The target is the alpha-L-rhamnosidase C-terminal domain-containing protein of Actinoplanes couchii.

Target sequence: MGQWFYEELAGIKPAAAGYSKITIQPLPGGQYGVEHAAASVDTVRGLIRSGWTQAKDGSLKLDVTIPANTTATVYVPATAKGKVTEGNRPAHQSTGVRYAGHRLDAEVYEVGSGTYSFRVTA

Starting minibinder sequence: QSFRERILLSQVRAMVRQARRQRADGLRMNRELRFRDGVIDILLEGYSRREIVIFVRIETNRGVRLRVFRVPQ

Backbone model:
């Protein structure tokens, strides 16, 4: 488990051939001294981006860009007490963001094309 | 620092693996890692049929260092 965390910090993974479906599953690396990690991939459909910043108080920013004709499952790391917003609204109320449950220590959302600004309180 | 170098090398290896799997001309991938005392930026431009080129910029309070990796496609 340890070495593989370094390879998936920003967590961009294909979920279907050609990146038409993707998974964004970041692994914030506070225990490894990483305060921010970001990755991007240029695809034929456009740019995929995932970037997170974790503050000292434990709050998290996760910014995601999903290109045209692409859907994504986004795992937003959050404790049971953490509240998740997107675009300054509760994430489950944000346009184009559909809540898909809690698993793997994350609040999970399905999103389509767009730019999303997830925020999690400490 | 050996820990930061281990993270850097793991990122480069992962990007090369992904580039080989895609086999696409003009493929570009970027990664940025921020630590308390520095930043590592990695740019892969693996669009040559013969090789993948990775540019690494390491910025710390002691300055900027550049590295280039060339690996077979």
């Amino acid at each position: 488990m340890g070495q593989w965390f370094y390879e998936e910090l920003a967590g961009i993974k294909p979920a279907a051939a050609g990146y038409s479906k993707i998974t964004i599953q970041p692994l914030p690396g506070g225990q490894y001294g990483v305060e921010h990690a970001a990755a991007s991939v240029d695809t034929v459909r456009g740019l995929i981006r995932s970037g997170w910043t974790q503050a000292k108080d434990g709050s998290l920013k996760l910014d995601v860009t999903i290109p045209a004709n692409t859907t994504a499952t986004v795992y937003v790391p959050a404790t049971a007490k953490g509240k998740v917003t997107e675009g300054n609204r509760p994430a489950h109320q944000s346009t184009g963001v559909r809540y898909a449950g809690h698993r793997l220590d994350a609040e999970v959302y399905e999103v389509g094309s767009g730019t999303y600004s997830f925020r999690v309180t400490a | 620092q050996s820990f930061r170098e281990r993270i850097l090398l793991s990122q480069v290896r992962a990007m090369v693996r992904q580039a080989r799997r895609q086999r696409a001309d003009g493929l570009r991938m970027n990664r940025e890692l921020r630590f308390r005392d520095g930043v590592i930026d990695i740019l892969l431009e693996g669009y040559s049929r013969r090789e993948i080129v990775i540019f690494v910029r390491i910025e710390t309070n002691r300055g900027v260092r550049l590295r280039v990796f060339r690996v077979p496609q």

All structures and binding effects here are computed predictions, not experimental measurements.

The first candidate changes L to I at position 33, in the binder's first strand, where the leucine rests against target A37. This variant shows better predicted binding and becomes the current lead. I33 touches target L9 and V34 instead, so its branched shape may suit these hydrophobic neighbours in the present setting.

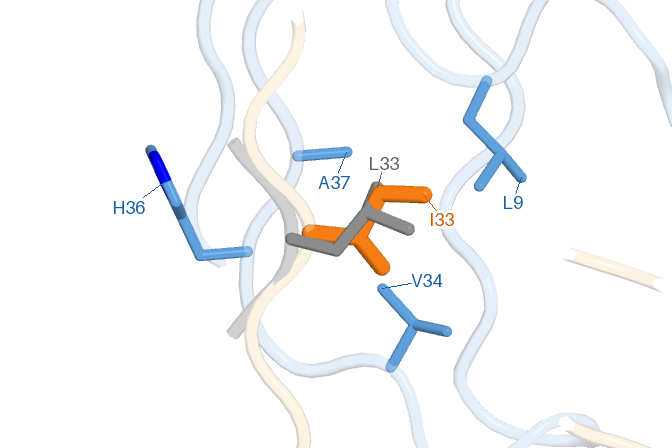
L to I at position 33, with the old side chain gray, the new one orange, and target L9, V34, H36 and A37 blue. Throughout, dashed lines are the polar contacts of just the one model drawn; only those that persist from model to model count as bonds in the text.

Next door, binder R34 lies against target H36 and forms backbone hydrogen bonds with E35 and H36. Once R is changed to D at position 34, the binder is expected to grip far more loosely than the current lead. No reliable pose emerges. A short, negative aspartate probably gives up the packing on H36 and may repel E35.

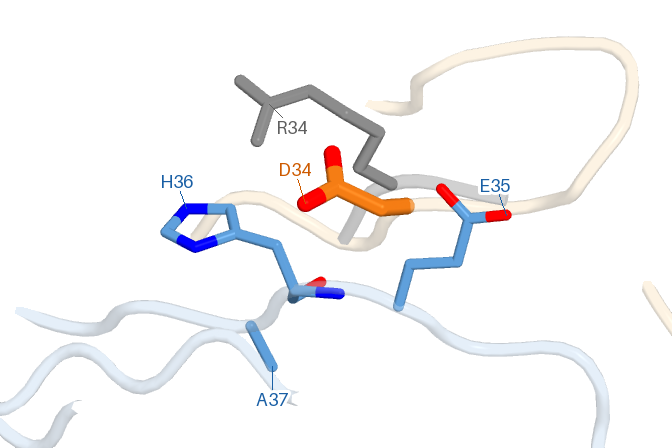
R to D at position 34, overlaid on the lead's pose beside target E35, H36 and A37.

Binder R6, in the first helix, has no lasting contact with the target. Changing R to K at position 6 seems to leave predicted affinity about intact, and the lead stays. Lysine keeps the charge and likewise finds no partner. Elsewhere, binder E32 loses its hydrogen bond to target H36, apparently at little cost.

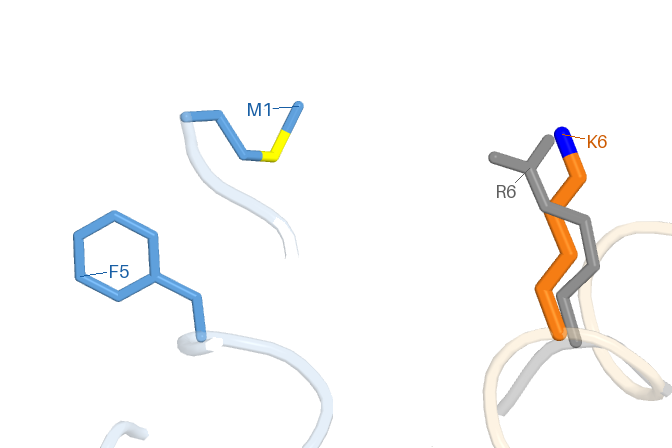
R to K at position 6, with target M1 and F5.

Further along the helix, R to G at position 17 replaces a residue that forms a salt bridge with target E7. This binder is expected to bind less avidly than the current lead. Glycine makes no stable contact, and the bridge from binder R31 to target E8 also disappears, although binder Q22 now meets target P14. Lost charge pairing and glycine's tendency to loosen helices are both plausible causes.

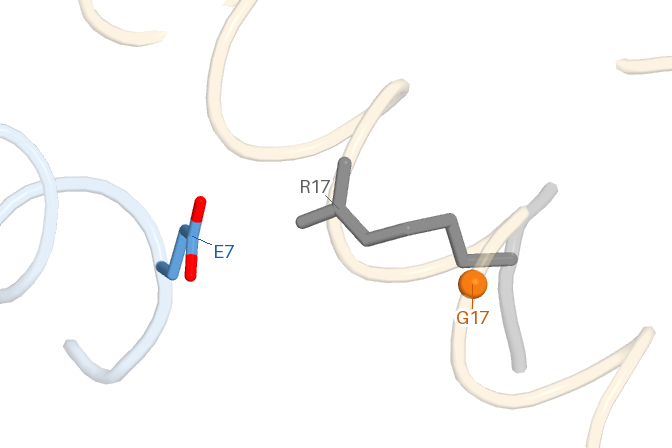
R to G at position 17, with target E7.

The next candidate combines two helix changes, F to D at position 3 and S to T at position 10. F3 leans on target Y32, while S10 only grazes target Y6 and E7. Compared with the current lead, the pair is predicted to reduce affinity, and its placement is uncertain. Trading an aromatic contact for a charge may be costly, but neither change is tested alone.

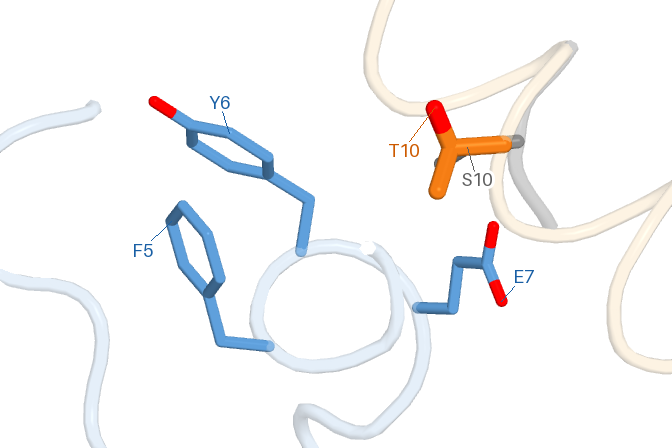
S to T at position 10, with target F5, Y6 and E7.

Another pairing is F to Y at position 3 and M to F at position 29. In the lead, F3 touches target Y32, and the strand residue M29 touches target V41. With both changes introduced, computed affinity falls sharply, leaving no dependable pose. A rigid ring may not fit where flexible methionine does, though the added hydroxyl at position 3 could also contribute.

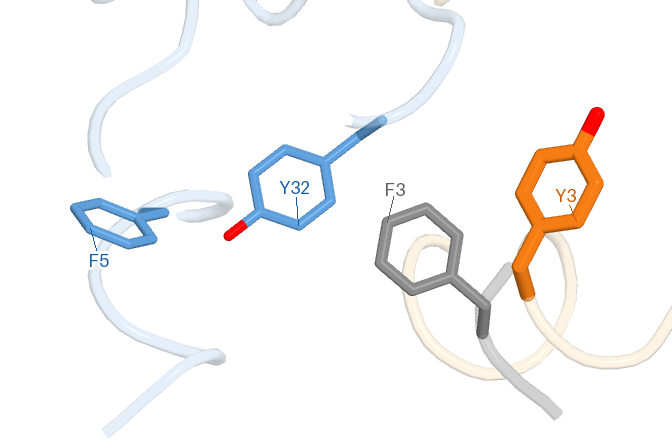
F to Y at position 3, with target F5 and Y32.

Now consider I to E at position 33 with R to Y at position 36. I33 sits against target L9 and V34, and the loop residue R36 is near the like charge of target K56. The variant shows much poorer predicted binding and cannot be placed with confidence. A carboxylate among hydrophobic groups is a likely problem, although the tyrosine's effect cannot be separated from it.

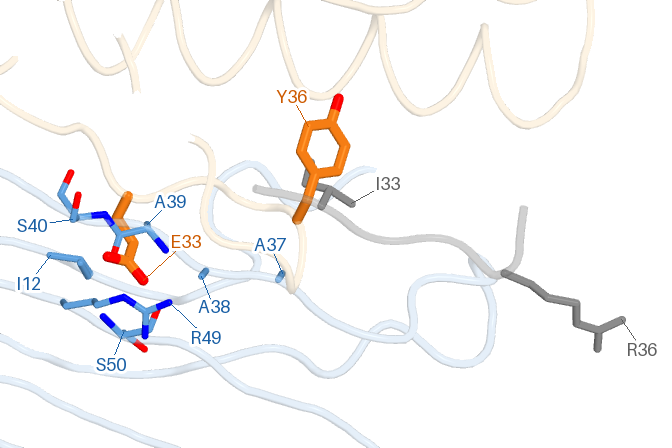
I to E at position 33 and R to Y at position 36, overlaid on the lead's pose, with target I12, A37 to S40, R49 and S50.

The following candidate changes I to V at position 7 and N to S at position 30. In the lead, helix residue I7 has no steady partner, while N30 bonds to target S40 through both backbone and side chain. Once these changes are made, the binder is expected to grip more tightly, and both enter the current lead. V7 packs against target Y6, and S30 keeps both kinds of bond to S40. The smaller side chains may fit more easily, but either could be responsible.

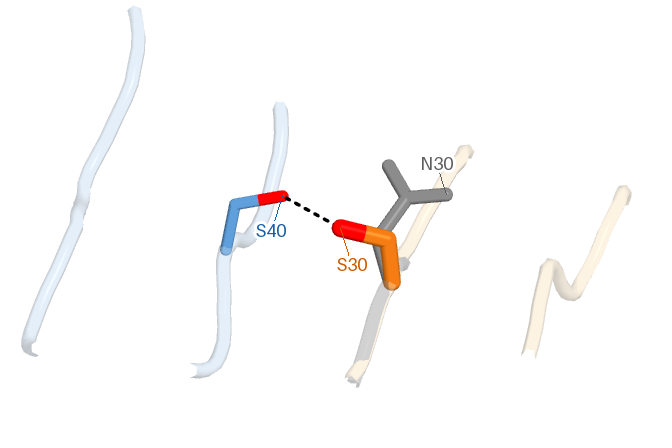
N to S at position 30, with target S40.

In this lead, binder R36 just brushes target G33 and E35. Changing R to K at position 36 appears to leave modelled affinity much as it is, and the change is not adopted. Lysine makes the same glancing contacts, as one might expect of a similar charge at the edge of the interface.

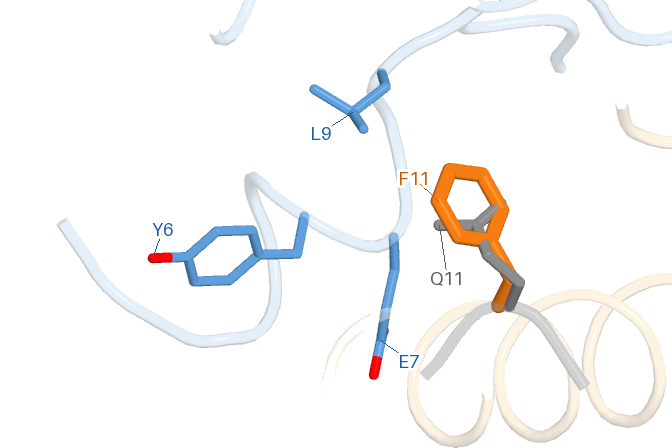
R to K at position 36, with target G33, E35 and K56.

Back on the helix, Q to F at position 11 replaces a side chain that hydrogen bonds to the backbone of target Y6. By prediction, this binder should bind far less avidly than the current lead. It has no trustworthy pose. Phenylalanine cannot supply the amide's hydrogen bond, and its ring may crowd the target backbone.

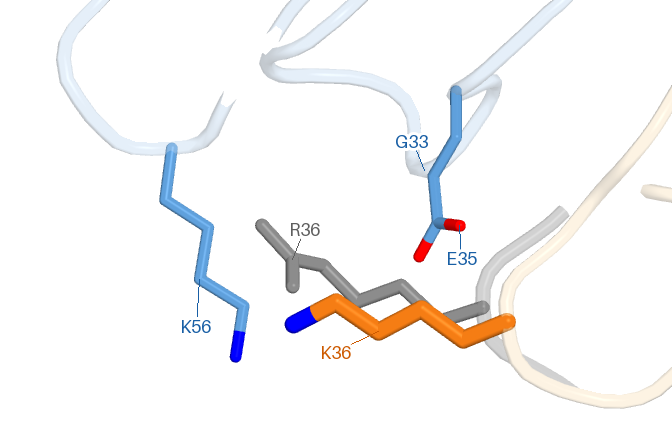
Q to F at position 11, with target Y6, E7 and L9.

At the end of the strand, binder F35 rests on target V34. Changing F to I at position 35 is predicted to reduce affinity greatly relative to the current lead. No convincing pose is found. Since both residues are hydrophobic, the ring's reach or flat shape probably matters here.

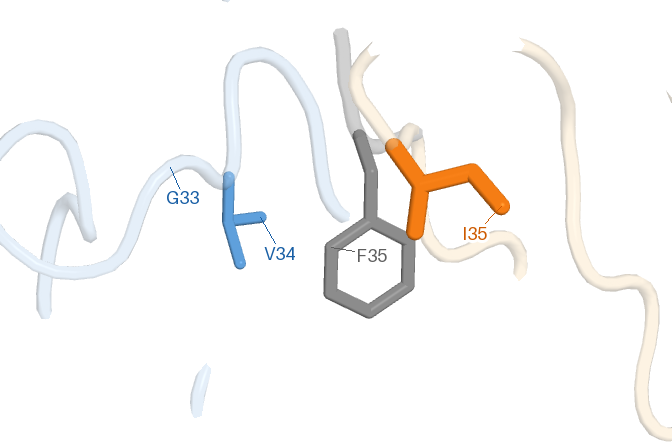
F to I at position 35, overlaid on the lead's pose beside target G33 and V34.

Two helix changes come next, R to E at position 13 and Q to H at position 18. R13 has no regular target contact, and Q18 lightly touches target I12 and Y19. With the pair introduced, predicted affinity falls. E13 remains unengaged and H18 gains a hydrogen bond to Y19, while binder R31 loses its bond to the backbone of target E7. That loss, or added negative charge near an acidic patch, may outweigh the new bond.

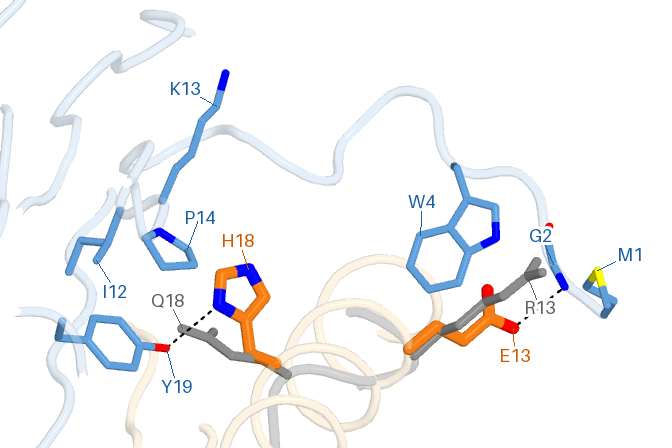
R to E at position 13 and Q to H at position 18, with target residues including W4, I12, P14 and Y19.

Binder R31, on the strand, bonds to the backbone of target E7, forms a salt bridge with E8 and packs against A39. The variant with R to L at position 31 shows better predicted binding and becomes the current lead. L31 retains only the A39 contact. Binder Q11 shifts its hydrogen bonding from the backbone of target Y6 to that of E7 and L9, and also packs against L9, while binder F3 and V7 leave Y6. A compact nonpolar residue may let the helix settle better and avoid the cost of burying a charge.

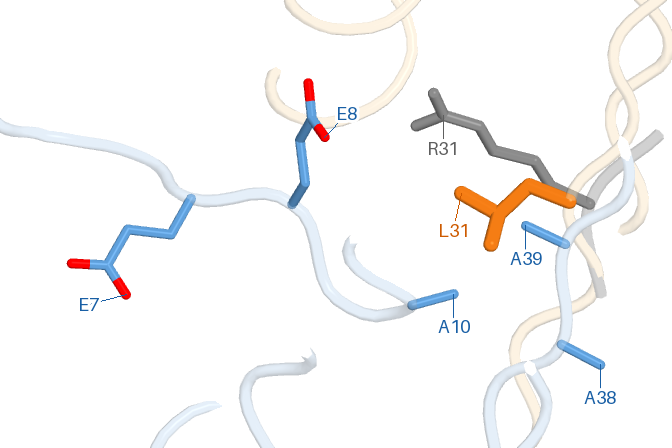
R to L at position 31, with target E7, E8, A10, A38 and A39.

The flanking positions change next, S to E at position 30 and E to D at position 32. The old side chains hydrogen bond to target S40 and H36, respectively. Once both are replaced, the binder is expected to hold the target more loosely than the current lead does. Backbone pairing with target S40 and A38 survives, but both side-chain bonds vanish, as does the contact of binder A14 with target E8. Side-chain length probably matters for reaching these partners.

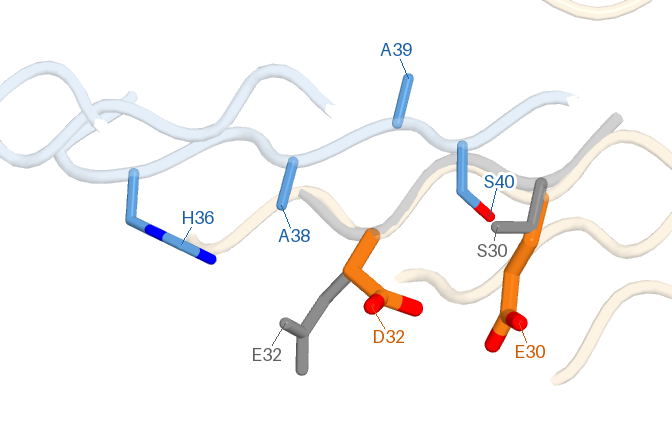
S to E at position 30 and E to D at position 32, with target H36 and A38 to S40.

Another candidate joins I to L at position 33 with R to K at position 36. I33 contacts target L9 and V34, and R36 now has a salt bridge with target E35. Together the changes seem to enhance predicted affinity, and both pass into the current lead. L33 returns to target A37, and K36 only skims G33 and E35. Binder S10 gains packing on target F5, and binder F35 on target G33. Earlier, isoleucine outperforms leucine and the lysine change is neutral, so the preferences may depend on surrounding residues such as the new L31.

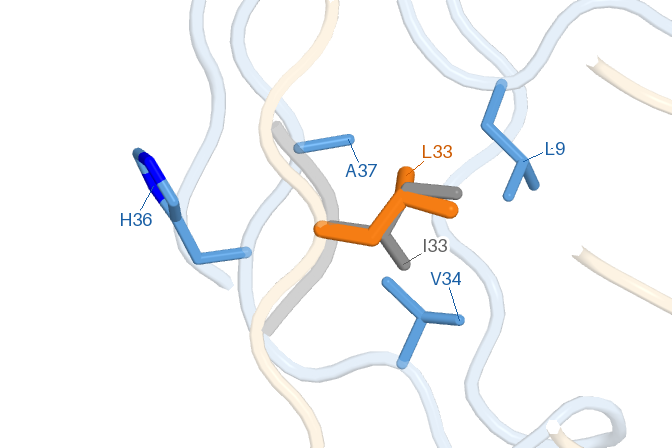
I to L at position 33, with target L9, V34, H36 and A37.

Now take A to Y at position 14 with K to R at position 36. The small helix residue A14 sits against target E8, and K36 is marginally in touch with target G33 and E35. This binder is expected to bind much less avidly than the current lead. R36 stays peripheral, but the pose shifts, with Y14 packing on target G2, Q3, Y6 and E7 and hydrogen bonding to E7. Binder Q11 trades its bonds to target E7 and L9 for one to G2, and binder V7 replaces S10 against target F5. The bulky tyrosine probably pushes the helix out of place.

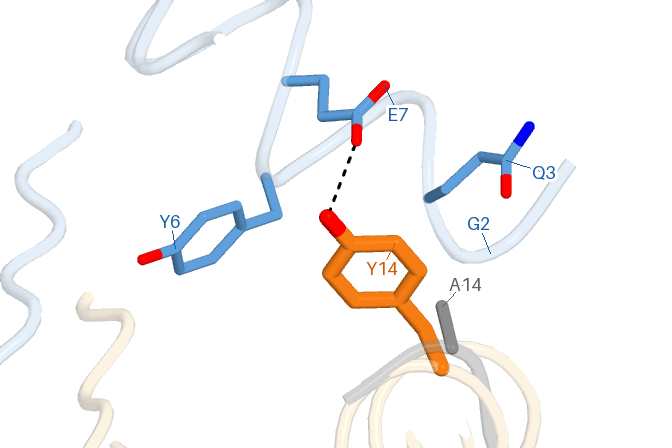
A to Y at position 14, with the old binder overlaid on the new pose beside target G2, Q3, Y6 and E7.

Binder A24 lies in a loop with no persistent target contact. Changing A to L at position 24 is predicted to roughly preserve affinity, and the current lead stays. Leucine finds no partner either, probably being too far away. Binder S10 loses its contact with target F5, with little apparent effect.

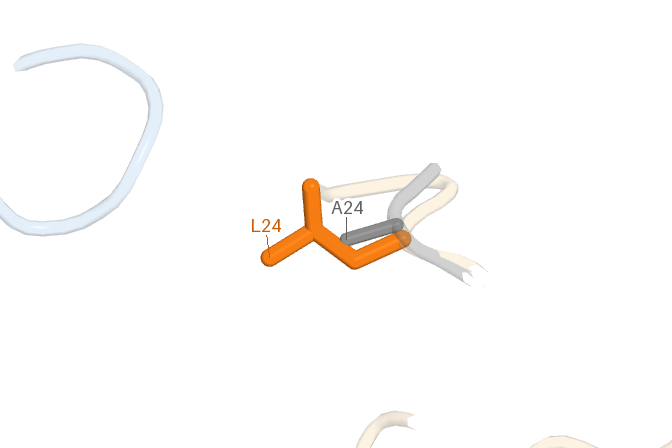
A to L at position 24, with no target residue near enough to draw.

The best design is therefore the lead that restores L33 and adds K36, and its predicted binding is far better than the start's. Its net changes are I to V at position 7, N to S at position 30, R to L at position 31 and R to K at position 36.

Final sequence: QSFRERVLLSQVRAMVRQARRQRADGLRMSLELRFKDGVIDILLEGYSRREIVIFVRIETNRGVRLRVFRVPQ

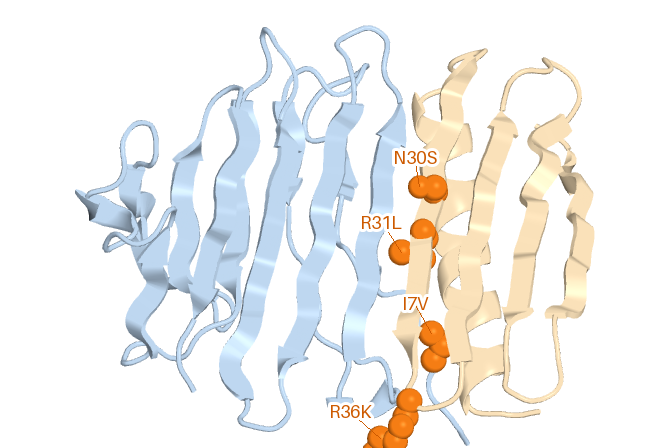
The final complex, with the target pale blue, the binder pale orange and side chains that differ from the start as orange spheres.

The predictions favor a binder whose strand, from R28 to F35, runs along target G33 to D42. Binder positions 28, 30, 32 and 34 pair with the target backbone, and their side chains add to the fit: R28 bridges to D42, a small polar S30 bonds to S40, E32 reaches H36, and the long R34 lies against H36. The alternating positions suit hydrophobic residues, with M29 on target V41, L31 on A39, leucine or isoleucine at 33 according to context, and an aromatic F35 on G33 and V34.

On the helix, the predictions favor a hydrogen-bonding glutamine at 11 facing the target backbone and a small residue at 14. Binder V7 and S10 meet target Y32 and F5 in the final model, while binder Q18 and Q22 engage the region around target P14 and Y19. The predictions argue against aspartate at 34, isoleucine at 35, phenylalanine at 11 and glycine at 17. With less certainty, because the changes come in pairs, they also discourage large rings at 14 and 29, acidic residues at 3, 30 and 33, and a shorter side chain at 32.